# Side-chain requirements of a nanobody against a Bacillaceae GNAT acetyltransferase

The starting design is a 114-residue nanobody that sits across helix, strand and loop residues of a GNAT family N-acetyltransferase from Bacillaceae. All structures and binding effects described here are computed, and none has been tested experimentally.

Target sequence: MELTIRYQVINRFPTSDEYVRLCSSVGWNNMNFSVAEKAIRQSIYATVVSYGDEIIGMARIVGDGAMYFYIQDFVVHPLHQGKGVGKMLMNQLLSYLKEHAPTQAFIGLFATEAGSHLYKQFGFKPPGDMNGMFRLTPIES

Starting nanobody: QVQLVESGGGLVQAGGSLRLSCAASGSIVSKTYTGWYRQAPGKQRELVAAIWKSGRPEYADSVKGRFTLSRDNAKNTVYLQMNSLKPEDTAVYYCNVVNKRSYWGQGTQVTVSS

A model of the two together, with the target as the first chain:
């Protein structure tokens, strides 16, 4: 096995191509990619992980920059999972929040079953008596 | 608009080989990311191999050494050579081509008998 290629965390937003590729790789094919460029640009923070010339992981934070910070689009390409990339991304996101988030700010996310163990390791808790809820547009009368 | 056509599936005995093709049409540029996925009945779709924009191939551990990706840019086609096939390789195989949009083929059945 050659060990000359290593993972690097990079403080930048993913490009639209990188975003669509990573989302597709994990089966997120029903997202509205036509607005991806705007969505990425509206992020409070984002980070990517490279492996050689390829971007194989990403995560971003959305919210109001004060009271609410949501971790979104936390993705590691399937062929690079289980290699510590998720921890690299989480460390980078939490380092940003430690420096920039006001005290008692809410940090939230929706966890997949597969990702739940990682988030618990970093202190995220399922809601106690509350549940996460979602719906999608369009809103029908 | 890109149309993807998978071909090359079929029935083969364990230990045999098949070569899958994913032919792209439309305005797609020859250097794109392509992933090969498979889905067995009652299971989640899984990525088994990918060829990056650079041309570098990567494989899931379960197929490494047995499956080989290649790309023919002149024909807008990606090939998945599957050797030493096992019954657990039985699945519908899908190709996924991604540029600024994500395109999927309709799948090709691979059945490996014991």
């Amino acid at each position: 096995m050659e060990l000359t290629i290593r993972y690097q965390v990079i403080n930048r937003f993913p490009t639209s191509d990188e975003y669509v590729r990573l989302c597709s790789s994990v089966g997120w094919n029903n997202m509205n990619f036509s607005v991806a460029e705007k969505a990425i640009r509206q992020s409070i923070y984002a980070t990517v992980v490279s492996y050689g010339d390829e971007i194989i992981g990403m995560a971003r934070i959305v919210g109001d920059g004060a009271m609410y910070f949501y971790i979104q689009d936390f993705v590691v390409h399937p062929l690079h999972q289980g290699k510590g990339v998720g921890k690299m991304l989480m460390n980078q996101l939490l380092s940003y929040l430690k420096e920039h988030a006001p005290t008692q700010a809410f940090i939230g996310l929706f966890a997949t079953e597969a990702g739940s163990h990682l988030y618990k390791q970093f202190g995220f808790k399922p809601p106690g008596d509350m549940n996460g809820m979602f719906r999608l547009t369009p809103i029908e009368s | 608009q890109v149309q993807l056509v998978e071909s090359g599936g079929g029935l083969v005995q364990a230990g045999g080989s098949l070569r899958l093709s994913c032919a792209a049409s439309g305005s797609i540029v020859s250097k794109t990311y392509t992933g090969w996925y498979r889905q067995a009945p009652g299971k989640q779709r899984e990525l088994v191999a990918a060829i990056w924009k650079s041309g570098r191939p990567e494989y899931a551990d379960s197929v490494k050494g047995r499956f080989t990706l290649s790309r023919d840019n002149a024909k807008n086609t990606v090939y998945l050579q599957m050797n030493s096939l096992k019954p657990e390789d039985t699945a519908v195989y899908y190709c996924n081509v991604v540029n600024k949009r994500s395109y999927w083929g309709q799948g090709t059945q691979v059945t490996v008998s014991s």

Numbering runs sequentially along each chain and follows no antibody scheme. In CDR1, Y33 rests against target R21 and H77. In CDR2, W52 spans target R21, E54, I56 and H77, while S54 and E58 hydrogen-bond to target E54 and H80, respectively. In CDR3, V98 lies against target V20 and R21, and S102 hydrogen-bonds to target S24. The framework also contributes, with L47 meeting target P78 and L79, and W104 meeting target N29.

Each design is built on and compared with the baseline, the best design up to that point.

## 1. Y33D

The Y33D variant is predicted to bind far less tightly than the baseline. The tyrosine lies against target R21 and H77 and hydrogen-bonds to H77, whereas the aspartate variant has no reliable pose. Although a carboxylate could pair with arginine, it probably cannot replace the ring's reach and surface. Y33 stays.

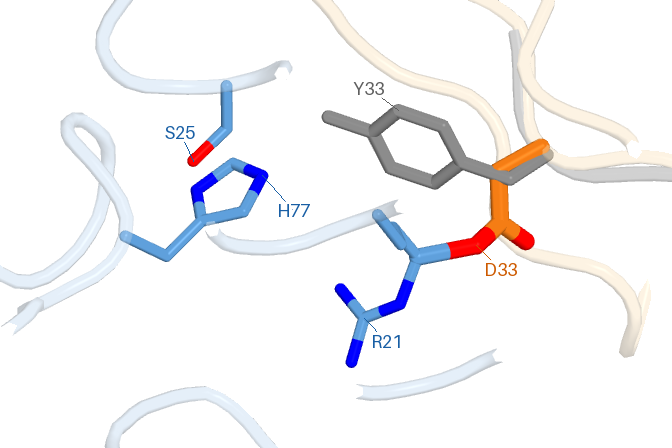
Y33D beside target R21, S25 and H77, with the old side chain gray, the new one orange and target residues blue. These views use one predicted model apiece and draw its polar contacts as dashes; the text follows the consensus of the predictions, so the two can differ.

## 2. I28D and A50V

Together, I28D and A50V move predicted binding upward. Binder position 28, in CDR1, makes no persistent contact in either form, and position 50, in CDR2, only grazes target H77 and L79 before and after. Elsewhere, binder K53 and R56 gain salt bridges to target D17 and E54, respectively, while Y33 loses its packing against target H77 and Y37 its hydrogen bond to the target S25 backbone. The benefit may be indirect and cannot be assigned to either substitution. Both are carried forward.

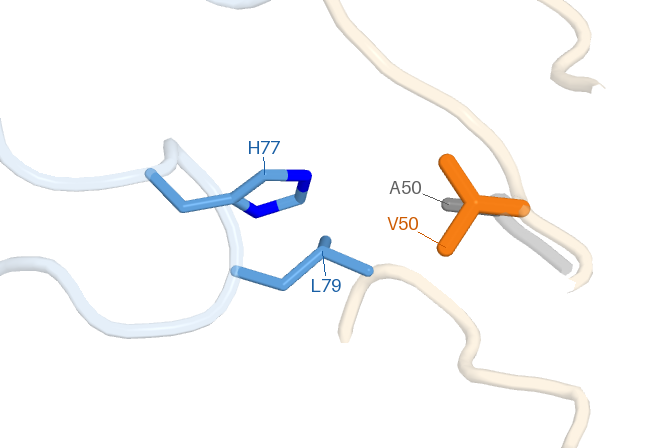
A50V beside target H77 and L79.

## 3. E58I and V98Q

For E58I with V98Q, predicted binding is sharply down. In the baseline, E58 touches target L79 and hydrogen-bonds to target H80, and V98 covers target V20 and R21. The variant cannot be placed with confidence. Removing a polar partner and putting an amide into a packing site are both plausible causes, and neither substitution is kept.

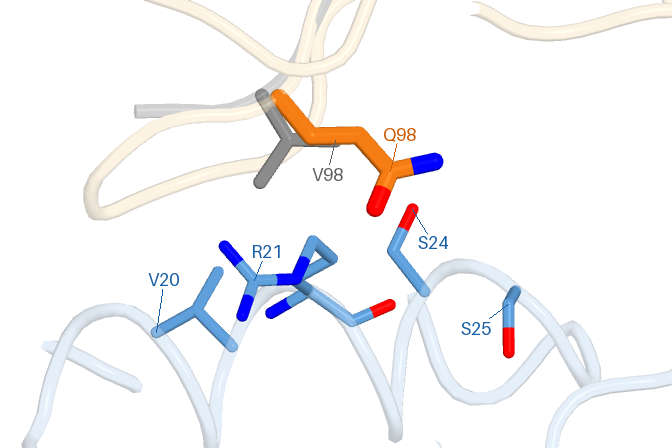
V98Q, laid onto the earlier design's pose, with target V20, R21, S24 and S25.

## 4. S102K

With S102K, the binder is expected to fall far short of the baseline. The baseline serine hydrogen-bonds to target S24 and N29, and with lysine no dependable pose emerges. A long, charged chain probably fits poorly where a small hydroxyl links nearby polar groups. S102 stays.

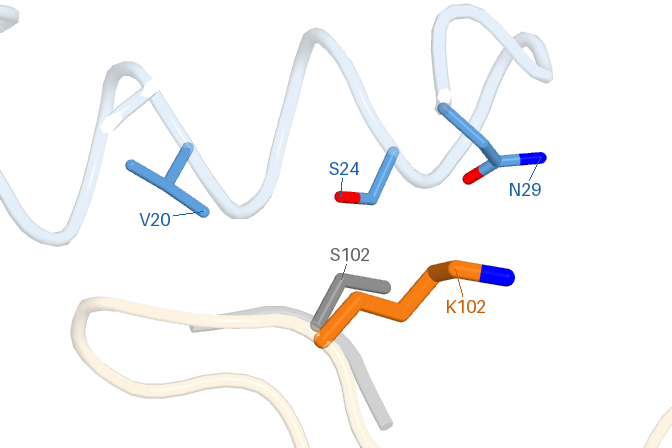
S102K beside target V20, S24 and N29.

## 5. V98Y

The V98Y variant is predicted to bind less tightly than the baseline. Tyrosine preserves the packing against target V20 and R21 and adds a hydrogen bond to target D17. Other gains include a salt bridge from binder D61 to target K83, although binder K64 also nears that positive charge. However, K53 loses its bridge to target D17, and S102 its bonds to target S24 and N29. The larger ring appears to shift the interface, and valine is retained.

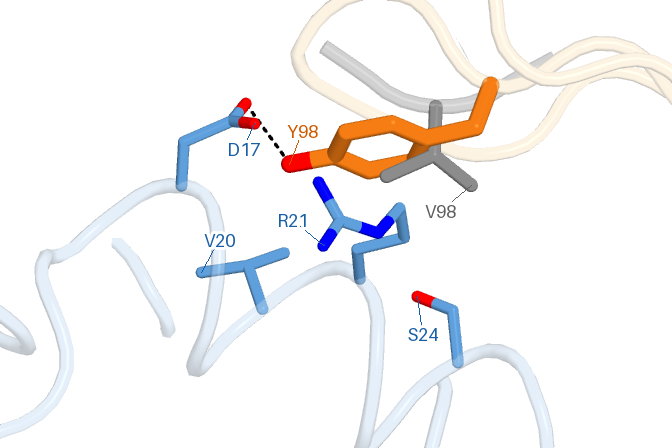
V98Y among target D17, V20, R21 and S24.

## 6. S54G and Y59H

Combining S54G and Y59H sends predicted binding steeply downward. Glycine lacks the hydroxyl that bonds to target E54, and the R56 salt bridge to the same glutamate also disappears. Binder position 59 only brushes target L79 with either side chain. The contacts point toward S54G, without isolating it, and both substitutions are dropped.

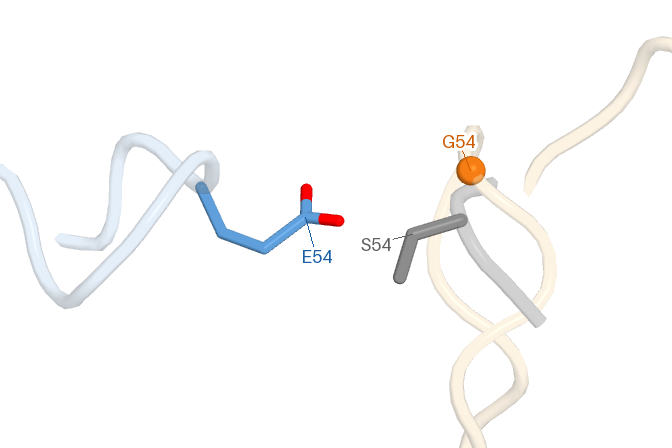
S54G beside target E54.

## 7. R56N and N99S

The prediction for R56N with N99S is that binding goes down. The short, neutral asparagine cannot maintain arginine's salt bridge and scarcely reaches target E54. Binder position 99 remains at the fringe of target D17 and V20, so the lost charge pair is the likelier cause. The baseline is unchanged.

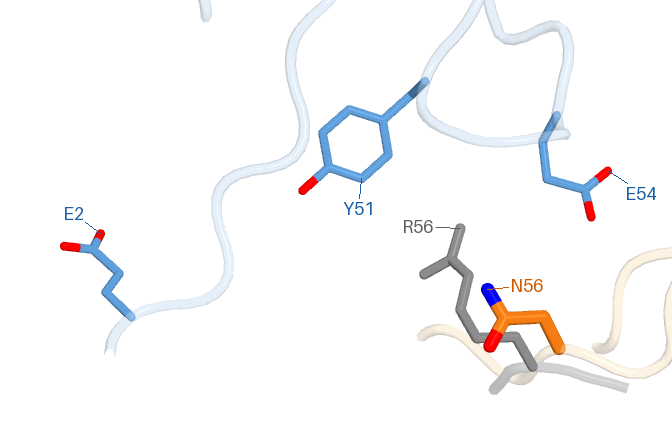
R56N with target E2, Y51 and E54.

## 8. K100S and R101N

With K100S and R101N, the binder is predicted to outperform the baseline. Both original CDR3 residues are peripheral, K100 skimming target D17 and V20, and R101 skimming target V20. S100 remains marginal, but N101 settles against target F33. A compact amide may fit this aromatic surface better, although removing positive charge could also matter. Both substitutions enter the baseline.

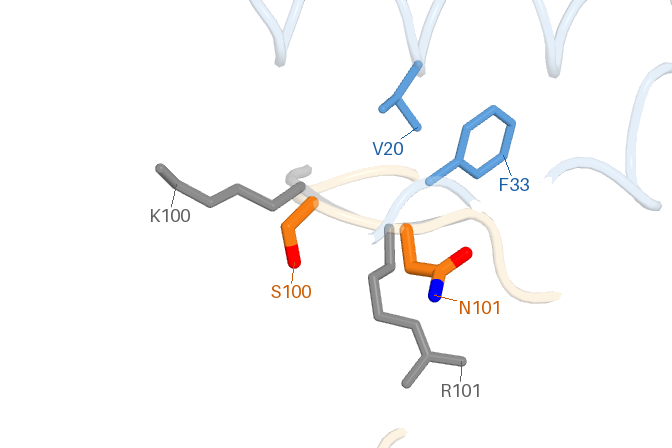
K100S and R101N beside target V20 and F33.

## 9. Y33F and V98I

The variant carrying Y33F and V98I is expected to bind less tightly than the baseline. Phenylalanine loses both the hydrogen bond to target H77 and the packing against target R21, suggesting that the tyrosine hydroxyl positions the ring. Isoleucine keeps valine's contacts. Binder Y37 and S102 gain packing against target S25 and F33, respectively, but E58 loses its bond to target H80. Neither substitution is kept.

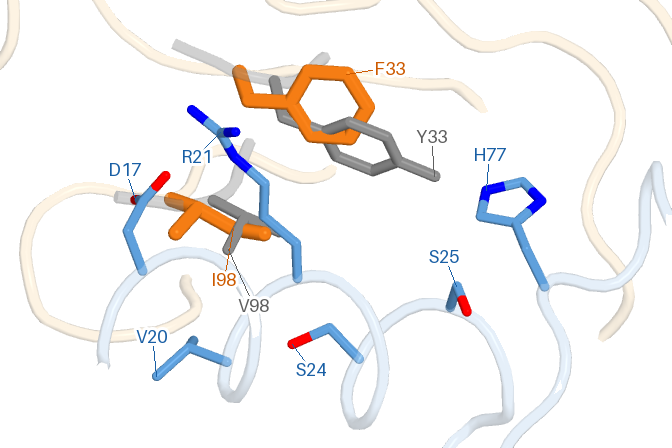
Y33F and V98I with target residues including V20, R21 and H77.

## 10. R56S and N101R

R56S and N101R together lower predicted binding substantially. In this baseline R56 only grazes target E54, and serine makes no lasting contact. Restoring arginine at binder position 101 gives up the packing against target F33 for a glancing contact with target V20. This supports a role for the F33 contact, although R56S may share the cost. Both are discarded.

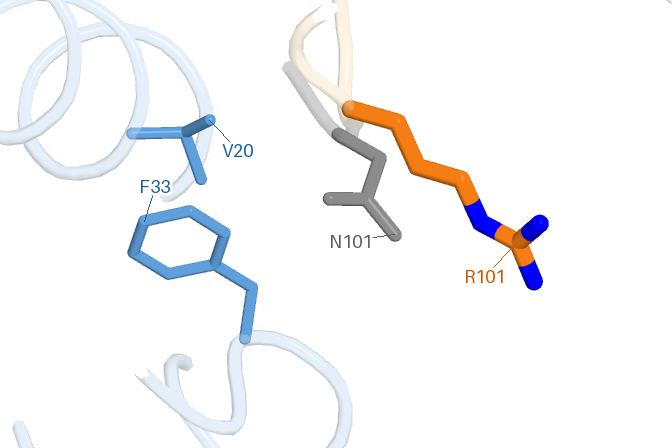
N101R beside target V20 and F33.

## 11. N101D and S102D

For N101D with S102D, computed binding is down. D101 still rests on target F33, and D102 keeps the hydrogen bond to target S24 while adding packing against target S24 and F33. These local contacts do not explain the decline. Binder W104 does lose its hydrogen bond to target N29, and adjacent carboxylates may be costly to desolvate. The neutral pair stays.

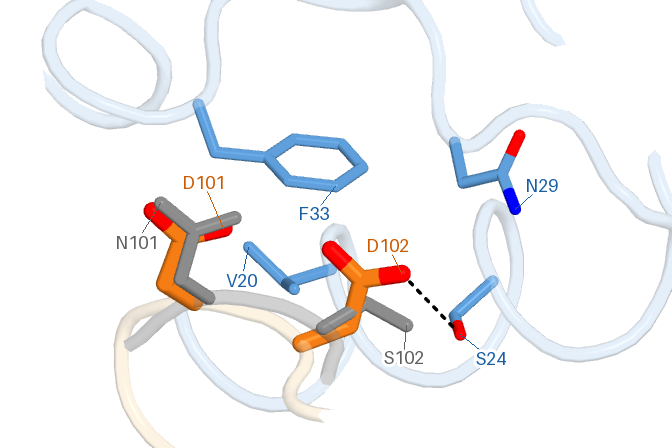
N101D and S102D with target V20, S24, N29 and F33.

## 12. W52F and R56I

With W52F and R56I, the binder is predicted to underperform the baseline by a wide margin. Phenylalanine retains tryptophan's contacts with target E54 and I56 but loses those with target R21 and H77. Isoleucine at binder position 56 gives up only a faint contact with target E54. The broad indole is probably needed to span the site, and neither substitution is adopted.

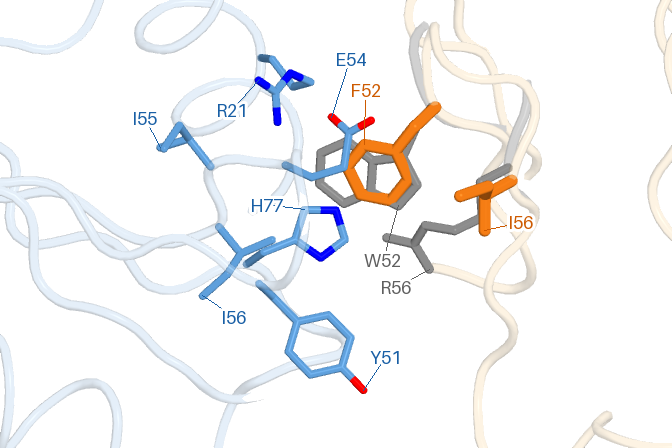
W52F and R56I with target residues including R21, E54, I56 and H77.

## 13. S54G and N99Y

The variant combining S54G and N99Y is predicted to bind much less tightly than the baseline. Glycine again removes the hydrogen bond to target E54, and Y99 loses asparagine's light contact with target D17 and V20. Binder Y33 regains packing against target H77, but this does not compensate. The repeated decline implicates S54G, though again it is not tested alone. The baseline stands.

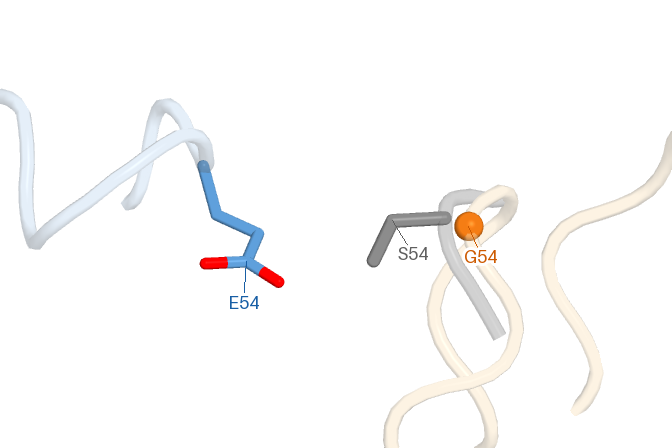
S54G next to target E54.

## 14. S54H

S54H shifts predicted binding downward. Histidine only brushes target D53 and E54 and does not reproduce serine's hydrogen bond. Although imidazole can donate such bonds, the geometry here seems to suit a short hydroxyl. Serine is retained.

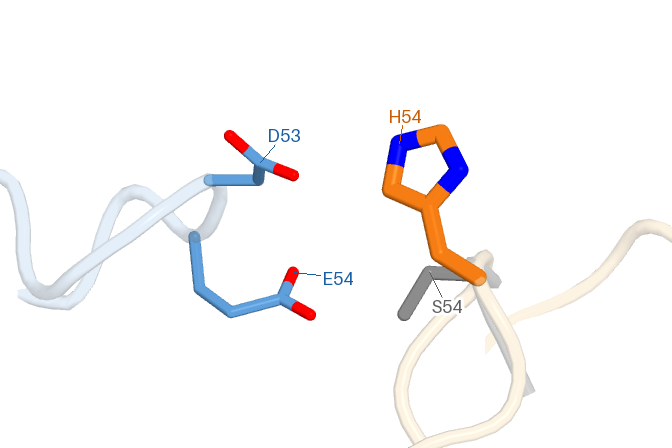
S54H beside target D53 and E54.

## 15. K53P

For K53P, predicted binding is up. The lysine forms a salt bridge with target D17 but also lies near the positive charge of target R21. Proline gives up the bridge and packs against that arginine. Binder Y33 also regains packing against target H77, while E58 loses it against target L79. Relief of repulsion, added packing and a stiffer CDR2 may all contribute. K53P is carried forward.

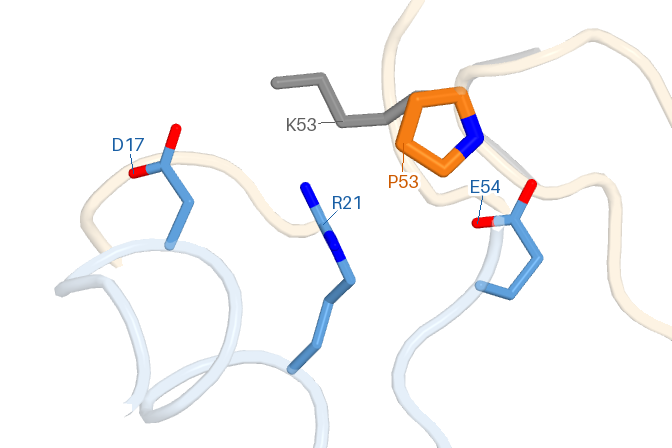
K53P with target D17, R21 and E54.

## 16. P53Q and E58S

With P53Q and E58S, the binder is expected to underperform the baseline. Glutamine exchanges proline's packing for a hydrogen bond to target R21. Serine loses glutamate's bond to target H80, probably for lack of reach, and merely skims target L79. Binder Y33 also stops packing against target H77. Either substitution could be responsible, and neither is kept.

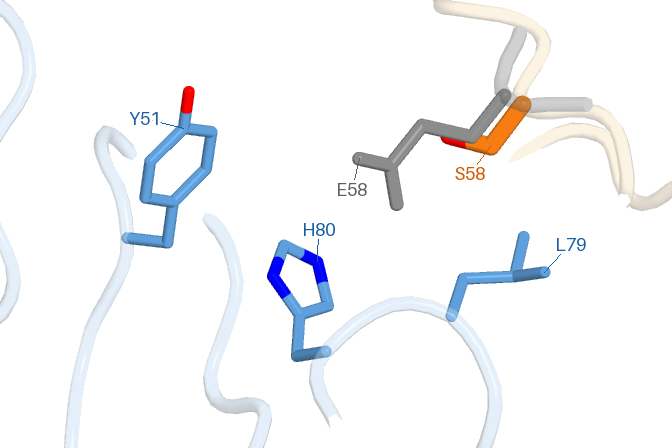
E58S with target Y51, L79 and H80.

## 17. V98L

The V98L variant is predicted to bind far less tightly than the baseline. Leucine lies against target R21 and S24, whereas valine covers target V20 and R21. The hydrogen bonds from S102 to target S24 and from W104 to target N29 disappear. As with tyrosine, extra bulk seems to disturb neighboring polar contacts. Valine stays.

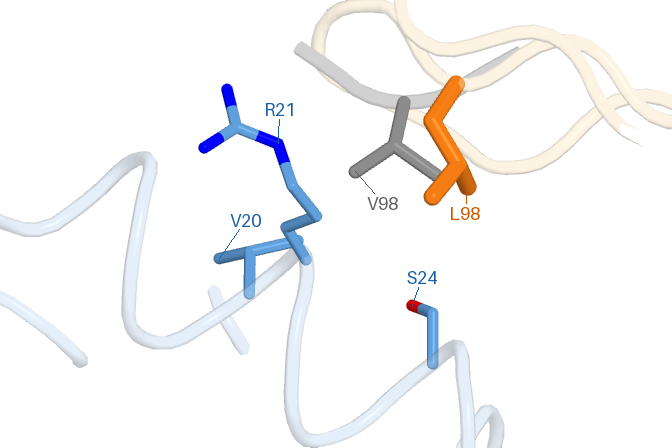
V98L beside target V20, R21 and S24.

## The resulting design and the target's preferences

The best design overall is design 15, which carries I28D, A50V, K53P, K100S and R101N. It is predicted to bind far better than the starting nanobody, and its interface is modeled with confidence.

Final nanobody: QVQLVESGGGLVQAGGSLRLSCAASGSDVSKTYTGWYRQAPGKQRELVAVIWPSGRPEYADSVKGRFTLSRDNAKNTVYLQMNSLKPEDTAVYYCNVVNSNSYWGQGTQVTVSS

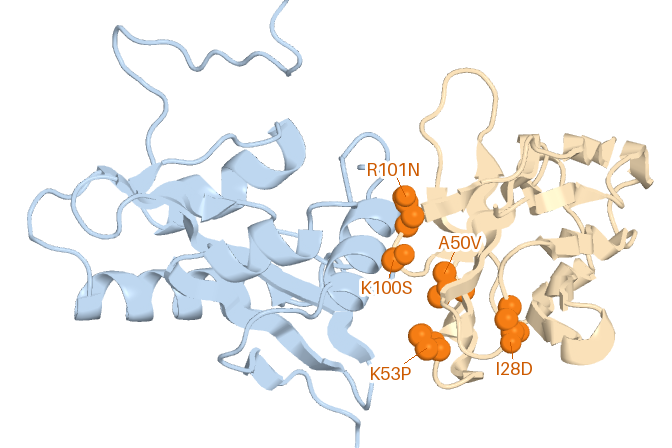
The final complex, with the target pale blue, the binder pale orange and side chains that differ from the start as orange spheres.

The predictions favor an aromatic center, with Y33 packing against target R21 and hydrogen-bonding to target H77, and W52 covering target E54, I56 and H77. Near target R21 they favor compact nonpolar residues, namely proline at binder position 53 and valine at 98. Around this center they favor polar groups of suitable length: S54 for target E54, E58 for target H80, N101 against target F33, and S102 for target S24 and N29. Framework L47 and W104 complete the modeled interface, although neither is varied.

The changes to avoid, on these predictions, are enlarging binder position 98, placing a charge at 102, replacing serine at 54, and removing the ring or hydroxyl at 33. Paired substitutions argue more tentatively against shrinking W52 or replacing R56 or E58.